Target, the iron-binding protein IscA: MAISMTEAAAQHVRRSLDGRGKGDGIRLGVRTTGCSGLAYVLEFVDEISEDDQVFESHGEKVIIDPKSLAYLDGTELDFVKEGLNEGFKFNNPNVRGECGCGESFNV

Starting binder, a nanobody (VHH) of 118 residues: QVQLQESGGGLVQAGGSLRLSCAGSGRIGDDYVLAWFRQAPGKEREFVSSILWGGGNAVYRDSVKGRFTIARDNAANAVYLQMNSLKPEDTAVYYCAALLLDDDEDYWGQGTQVTVSS

Co-folded model of the target and the binder:
Amino acid sequence: MAISMTEAAAQHVRRSLDGRGKGDGIRLGVRTTGCSGLAYVLEFVDEISEDDQVFESHGEKVIIDPKSLAYLDGTELDFVKEGLNEGFKFNNPNVRGECGCGESFNV
Amino acid sequence: QVQLQESGGGLVQAGGSLRLSCAGSGRIGDDYVLAWFRQAPGKEREFVSSILWGGGNAVYRDSVKGRFTIARDNAANAVYLQMNSLKPEDTAVYYCAALLLDDDEDYWGQGTQVTVSS
Repeated sequence: MAISMTEAAAQHVRRSLDGRGKGDGIRLGVRTTGCSGLAYVLEFVDEISEDDQVFESHGEKVIIDPKSLAYLDGTELDFVKEGLNEGFKFNNPNVRGECGCGESFNV
Repeated sequence: QVQLQESGGGLVQAGGSLRLSCAGSGRIGDDYVLAWFRQAPGKEREFVSSILWGGGNAVYRDSVKGRFTIARDNAANAVYLQMNSLKPEDTAVYYCAALLLDDDEDYWGQGTQVTVSS
């Protein structure tokens, strides 16, 4: 399977969808950051389009558009706490480097 | 501007093979994703396969993995889809597309019909 999530990530997605009262899953995408790197985009999805690719882990769906899938193949979405912060982490085997702030990566 | 034209479609019996070609005119940047989609009559268009033009791994929908192979030829400005072990459910119009992150200006071919008979 090209995309997966950990149980921790799936539980967080489920909680978030329950709190919203609606949604079909979480969209994982990639956007450019100026001329040098890429950044992950996450959003909750109310409607899945025909071109979307859907991957299911632990009962929850990750929705990927085809443009992003070429960059994200093999990524595991995790949810972790690190110090005072909690949030999603992206274990992407295609990454060749990241910025020091963690806001962008290269493949 | 990129213009895309598909070719290679046709009628084939189940278990057979076809090779689709997508010829591009104009320069295709390394950050474009070249993709194949298909649409059967009365159904929504669906993703089949993709590859980064600048290099990288091919991606496939699960139902075609192991049977279809996408390939790019940067020198010929073309992308191909080798379709083996064809099944009736693969019957569709196949479209080539060039897609760019963060840009709504995608390029699409006109499509080529693939018909797989029992």

Residues are numbered sequentially along each chain, not by an antibody scheme. All structures and binding outcomes here are computational predictions, and none comes from an assay.

The site centres on the target's helical stretch from Pro66 to Tyr71, along with strand residues Val30 to Thr32 and nearby loops. In the starting complex, the binder's CDR3 surrounds target Lys67: Leu99 and Leu101 pack against it, the backbones of Leu100 and Asp103 hydrogen-bond to it, and Asp106 forms a salt bridge. Binder Val33, Leu52 and Val59 cover the target's Leu69 to Tyr71, while framework Arg45 pairs with target Asp51.

Each variant is built on, and compared with, the best design so far, called the parent sequence.

## Variant 1: N57R

The binder carrying N57R is predicted to outperform the parent sequence. In CDR2, Asn57 only grazes target Asn94, whereas Arg57 hydrogen-bonds to it. The longer side chain probably helps by reaching a loop that asparagine hardly engages. N57R is carried forward.

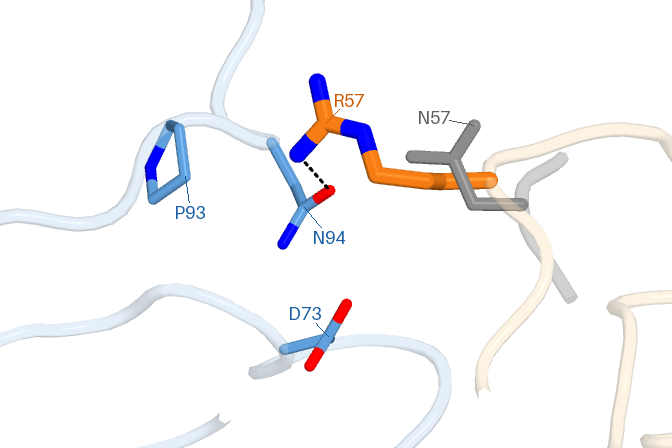
N57R beside target Asp73, Pro93 and Asn94, with the old side chain in gray, the new one in orange and target residues in blue. Dashes in these pictures mark polar contacts in a single prediction; a bond that most other predictions lack is treated as absent in the text.

## Variant 2: D103E

For this binder, D103E is computed to be about neutral for binding. CDR3 position 103 hydrogen-bonds to target Lys67 through its backbone, which glutamate does just as aspartate did. Elsewhere, binder Phe37 loses its packing on target Asp51 and binder Arg45 its backbone hydrogen bond to target Glu50, at no evident net cost. The parent sequence stays.

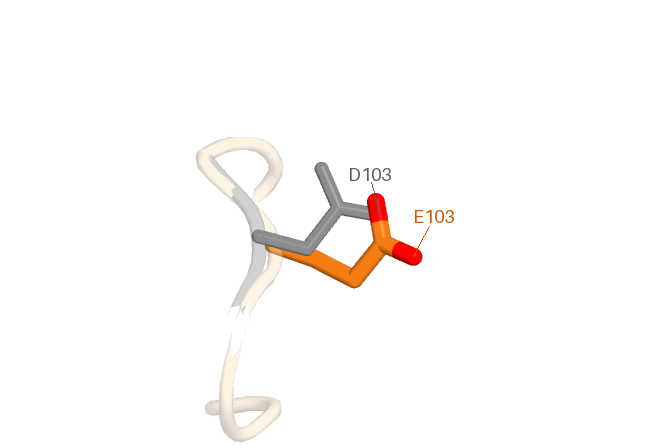
D103E, with no target residue near enough to be drawn.

## Variant 3: S50W and L101Y

The prediction for S50W with L101Y: a far worse binder. In the parent sequence, CDR2 Ser50 lies just within reach of target Ala70, and CDR3 Leu101 packs among target Val30, Lys67 and Tyr71. The variant yields no reliable bound structure. Both replacements add a large ring, so crowding is plausible, but their effects cannot be separated. Neither is kept.

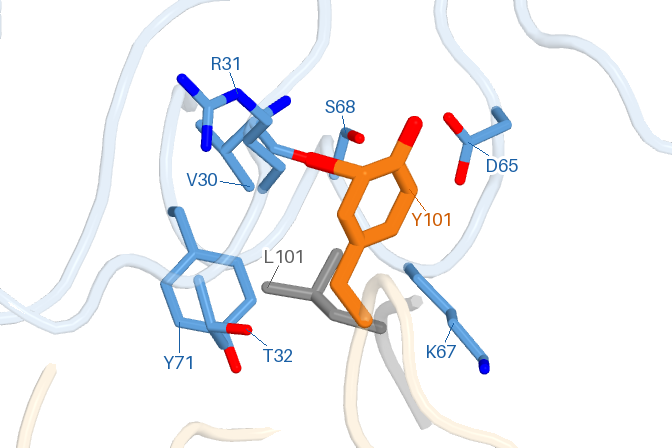
L101Y with target Val30, Arg31, Thr32, Asp65, Lys67, Ser68 and Tyr71.

## Variant 4: D102G and D103Q

By the model's reckoning, the variant with D102G and D103Q is a weaker binder than the parent sequence. CDR3 Asp102 normally rests against target Arg31 and hydrogen-bonds to the side chain and backbone of target Thr32, while Asp103 holds target Lys67 through its backbone. The variant cannot be placed with confidence. Glycine has no side chain to bond with Thr32 and may loosen the loop, though this pair does not isolate it. Both replacements are dropped.

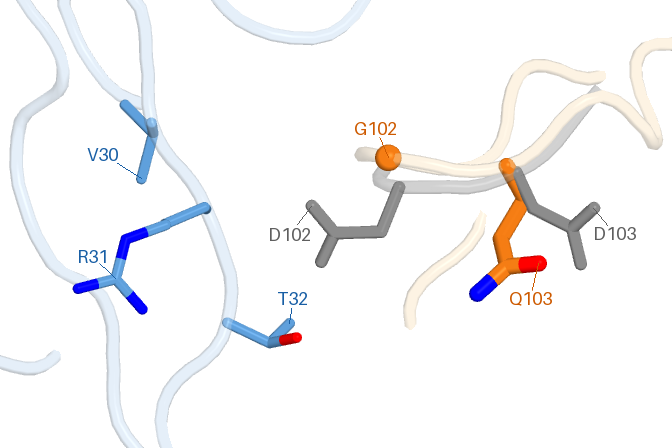
D102G and D103Q near target Val30, Arg31 and Thr32.

## Variant 5: L52I

With L52I, the binder is expected to outperform the parent sequence. CDR2 Leu52 packs on target Tyr71, and Ile52 keeps that contact while also meeting target Ala70. The two side chains are the same size, so the gain likely comes from shape: isoleucine branches nearer the backbone and seems to fit the helix better. L52I joins the parent sequence.

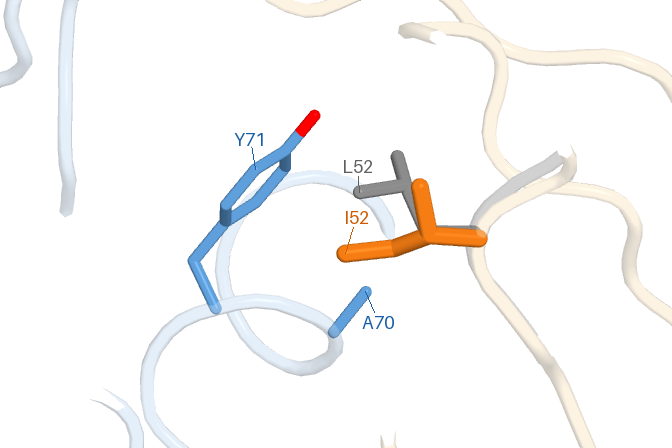
L52I against target Ala70 and Tyr71.

## Variant 6: D31K and D103Q

Together, D31K and D103Q leave predicted binding about level. Binder position 31, in CDR1, hydrogen-bonds to target Tyr71 through its backbone, as position 103 does to target Lys67. Both bonds survive, which may explain why reversing one charge and removing another matters so little. The tolerance of Gln103 here also points toward D102G as the liability in variant 4. The parent sequence is unchanged.

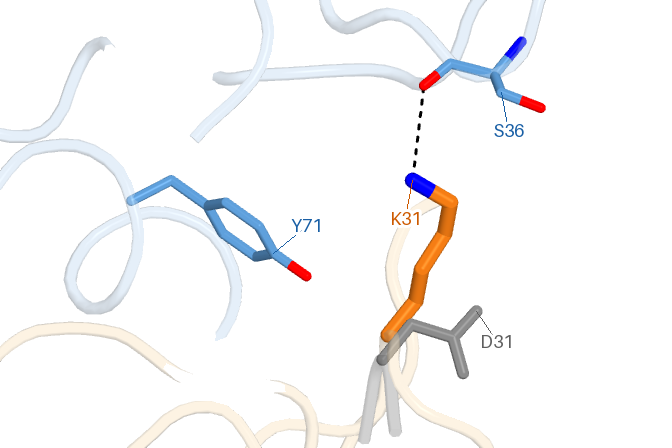
D31K near target Ser36 and Tyr71.

## Variant 7: I52V

The computed verdict on I52V: a worse binder. Valine retains isoleucine's branching but is a carbon shorter, and it touches target Tyr71 without reaching Ala70. Binder Asp31 also loses its backbone hydrogen bond to Tyr71, and binder Phe37 its packing on target Asp51. Position 52 appears to need length as well as branching, and Ile52 stays.

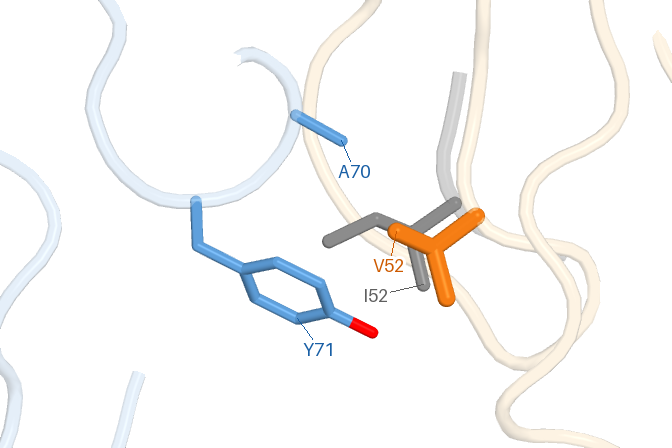
I52V against target Ala70 and Tyr71.

## Variant 8: L99M and D103S

The model rates the variant with L99M and D103S a stronger binder than the parent sequence. In CDR3, Leu99 packs on target Lys67, and the longer, more flexible Met99 extends that packing to target Pro66. Ser103 keeps the backbone hydrogen bond to Lys67. The added nonpolar contact is a reasonable explanation, but neither replacement is tested alone. Both are carried forward.

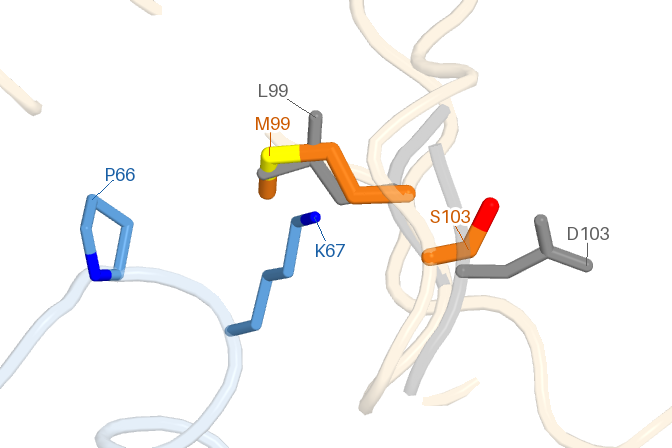
L99M and D103S beside target Pro66 and Lys67.

## Variant 9: S103E

The binder carrying S103E roughly matches the parent sequence in predicted binding. The backbone hydrogen bond to target Lys67 persists, and the restored negative charge brings no salt bridge. Serine thus seems to offer nothing special, which indirectly favors Met99 as the source of the previous gain. Ser103 remains.

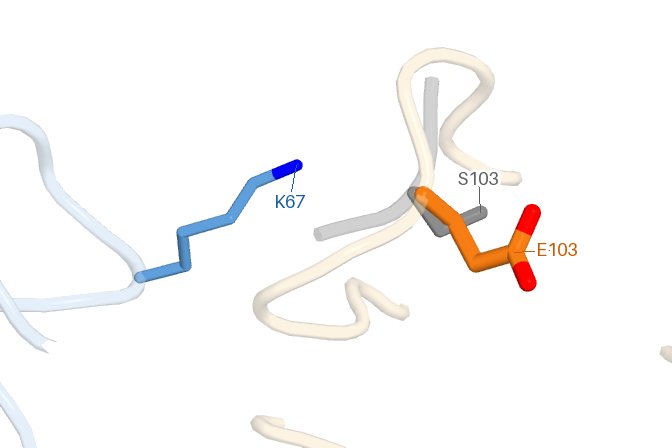
S103E beside target Lys67.

## Variant 10: L101W

For this binder, L101W is predicted to hinder binding severely. Leu101 at this stage nestles among target Val30, Thr32, Lys67 and Tyr71, and with tryptophan there is no dependable model of the complex. The rigid double ring is probably too large for the space between the target's strand and helix. Leu101 is retained.

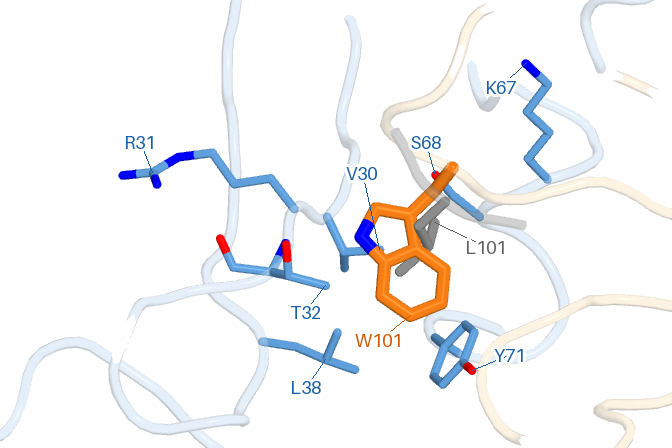
L101W with target Val30, Arg31, Thr32, Leu38, Lys67, Ser68 and Tyr71.

## Variant 11: D102W

The prediction for D102W: a much worse binder. Asp102 hydrogen-bonds to target Thr32, whereas Trp102 merely lies against it. A large ring apparently cannot substitute for a small hydrogen-bond acceptor at this polar stretch of strand. The replacement is discarded.

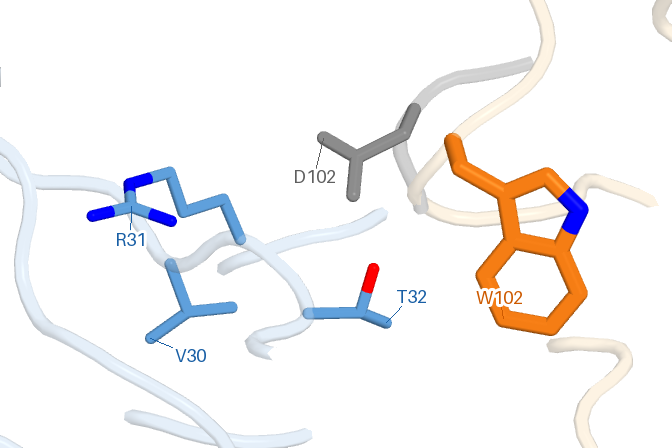
D102W near target Val30, Arg31 and Thr32.

## Variant 12: L101I

By the model's estimate, the L101I variant binds about as well as the parent sequence. Ile101 keeps leucine's contacts with target Val30, Thr32, Lys67 and Tyr71 and adds target Arg31, without a clear benefit. The pocket seems to accept either branching pattern in an aliphatic side chain of this size. The parent sequence keeps Leu101.

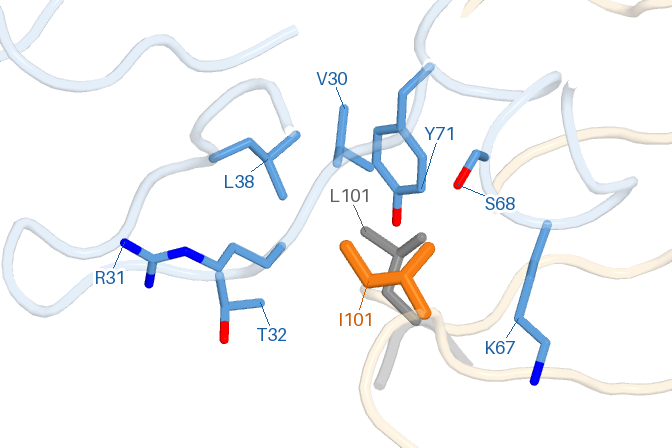
L101I with target Val30, Arg31, Thr32, Leu38, Lys67, Ser68 and Tyr71.

## Variant 13: I52Y and L101Y

Carrying I52Y and L101Y, the binder is computed to fall far short of the parent sequence. Ile52 and Leu101 both pack on target Tyr71, and with tyrosines in their place no trustworthy binding arrangement emerges. The result fits the earlier trouble with rings at position 101, so it says little about Tyr52 itself. Neither replacement is kept.

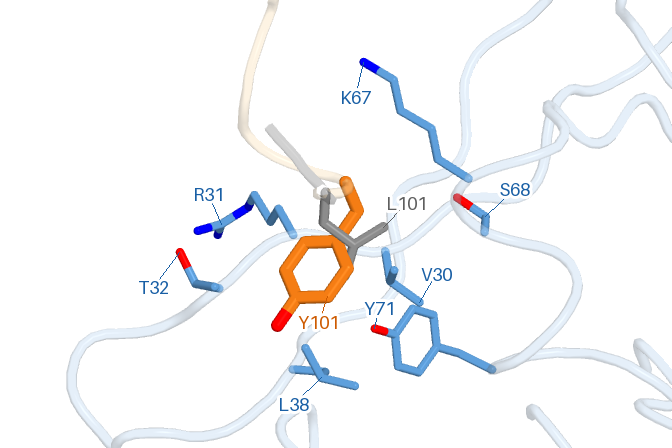
L101Y with target Val30, Arg31, Thr32, Leu38, Lys67, Ser68 and Tyr71.

## Variant 14: D102L

D102L is expected to hinder binding greatly. Leu102 packs on target Arg31 but gives up the hydrogen bond to target Thr32. Since leucine is close to aspartate in size and shape, the missing carboxylate is a likelier cause than bulk, in keeping with the glycine and tryptophan variants. Asp102 stays.

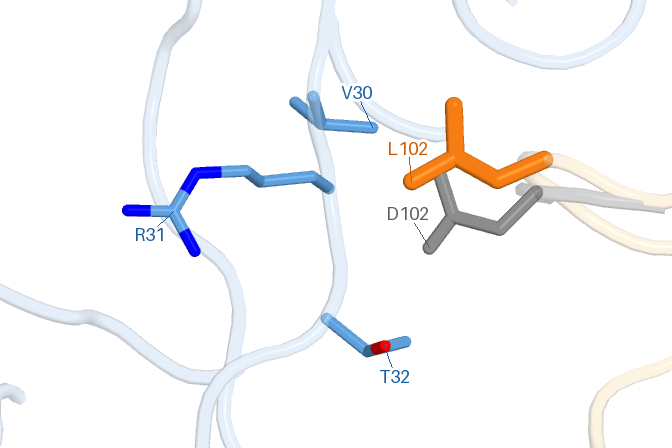
D102L near target Val30, Arg31 and Thr32.

## Variant 15: R57L and D106Y

The computed verdict on R57L with D106Y: a far better binder. Arg57, which by now pairs with target Asp73 as well as hydrogen-bonding to target Asn94, gives way to a leucine that packs on Asn94. In CDR3, Asp106 loses its salt bridge to target Lys67, and Tyr106 hydrogen-bonds to target Asp65 instead.

The wider interface shifts too. Binder Asp104 takes over the salt bridge to Lys67, the Leu101 backbone gains a hydrogen bond to that lysine, and Val59 packs on target Ala70. Meanwhile, binder Asp31, Val33 and Phe47 lose contacts with target Tyr71, Ala70 and Gln53, respectively. CDR3 may be better seated, with a hydrogen-bond donor facing Asp65 and Lys67 still paired, but neither replacement can be credited alone. Both are carried forward.

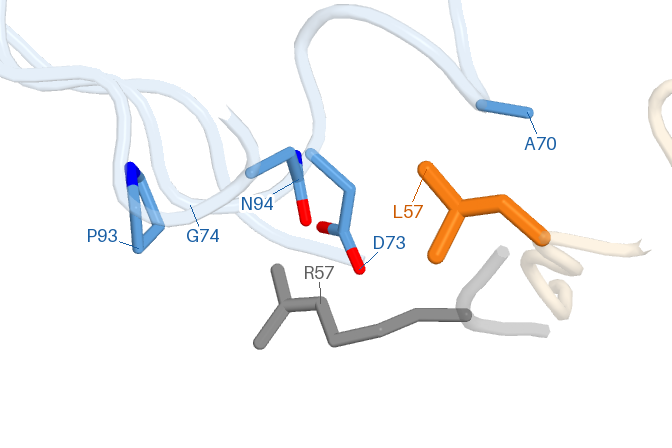
R57L with target Ala70, Asp73, Gly74, Pro93 and Asn94.

## Variant 16: L101F

The model rates the L101F variant a far weaker binder than the parent sequence. Phe101 keeps target Val30 and Tyr71 and reaches Thr32 and Leu38, but loses both its packing on Lys67 and its backbone hydrogen bond to it. Binder Asp102 also loses its packing and its hydrogen bond to the Thr32 backbone, and binder Asp104 its salt bridge to Lys67. The ring seems to fit only by displacing the surrounding loop. Leu101 remains.

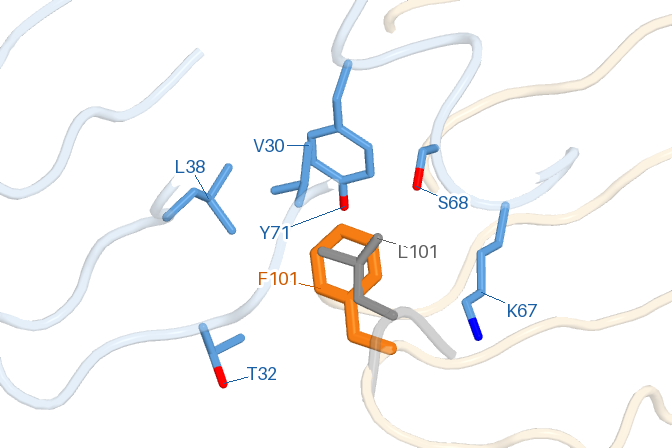
L101F with target Val30, Thr32, Leu38, Lys67, Ser68 and Tyr71.

## Variant 17: L57M and Y106P

With L57M and Y106P, the binder is predicted to underperform the parent sequence by a wide margin. Met57 keeps target Asn94 and adds Val107, but Pro106 has no stable target contact, so the bond to Asp65 disappears. Binder Phe47 regains target Gln53, while the backbone hydrogen bonds from binder Tyr60 to target Met1 and from Leu101 to target Lys67 are lost. Proline, which lacks tyrosine's hydroxyl and constrains the backbone, is the likelier culprit, though it is not isolated. Neither replacement is kept.

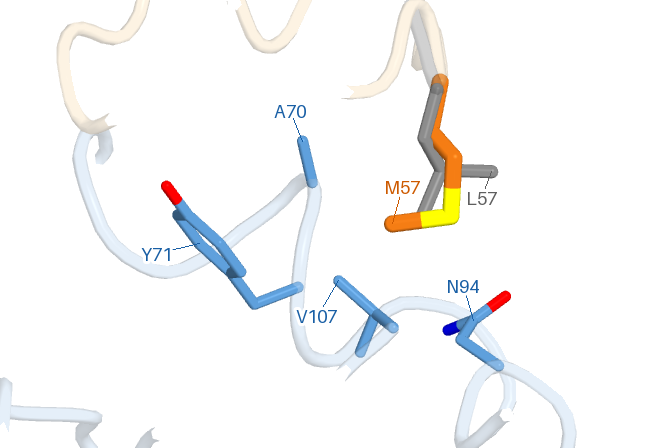
L57M with target Ala70, Tyr71, Asn94 and Val107.

## The final design

Variant 15 is the best design overall, with L52I, N57L, L99M, D103S and D106Y relative to the start. It is predicted to bind far better than the starting nanobody, and its interface is modelled with confidence.

Final sequence: QVQLQESGGGLVQAGGSLRLSCAGSGRIGDDYVLAWFRQAPGKEREFVSSIIWGGGLAVYRDSVKGRFTIARDNAANAVYLQMNSLKPEDTAVYYCAAMLLDSDEYYWGQGTQVTVSS

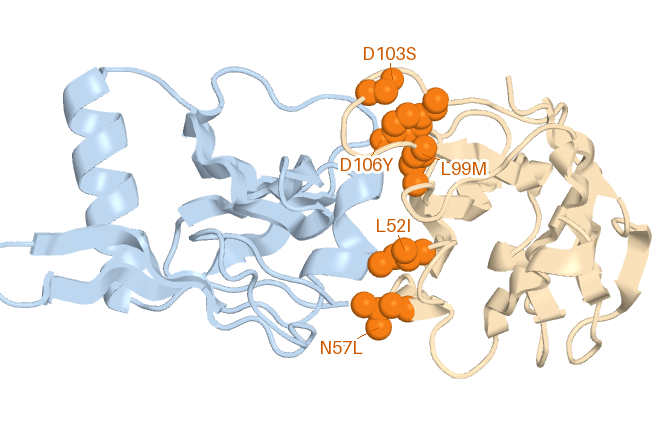
The final complex, with the target in pale blue, the binder in pale orange and side chains that differ from the start as orange spheres.

## What the predictions favor against IscA

The predictions favor a CDR3 that holds target Lys67 through packing, backbone hydrogen bonds and a salt bridge, finally supplied by binder Asp104. Binder position 101 needs a medium aliphatic side chain, leucine or isoleucine, among target Val30, Lys67 and Tyr71. Position 102 favors aspartate, bonded to target Thr32. Position 103 works through its backbone and tolerates aspartate, glutamate, glutamine or serine.

In CDR2, isoleucine at 52 does best against target Ala70 and Tyr71. Met99 against target Pro66, Leu57 against target Asn94 and Tyr106 bonded to target Asp65 are also favored, though each arrives as part of a pair. Binder Phe37, Arg45, Phe47, Val59, Tyr60 and Asp62 add contacts but are never varied, nor is binder Glu44, which sits near the like charge of target Glu50.

The replacements to avoid are aromatic rings at 101, nonpolar side chains at 102, valine at 52 and, less certainly, glycine at 102 and proline at 106. Reaching additional target residues is not enough in these predictions when it costs the hold on Lys67 and Thr32.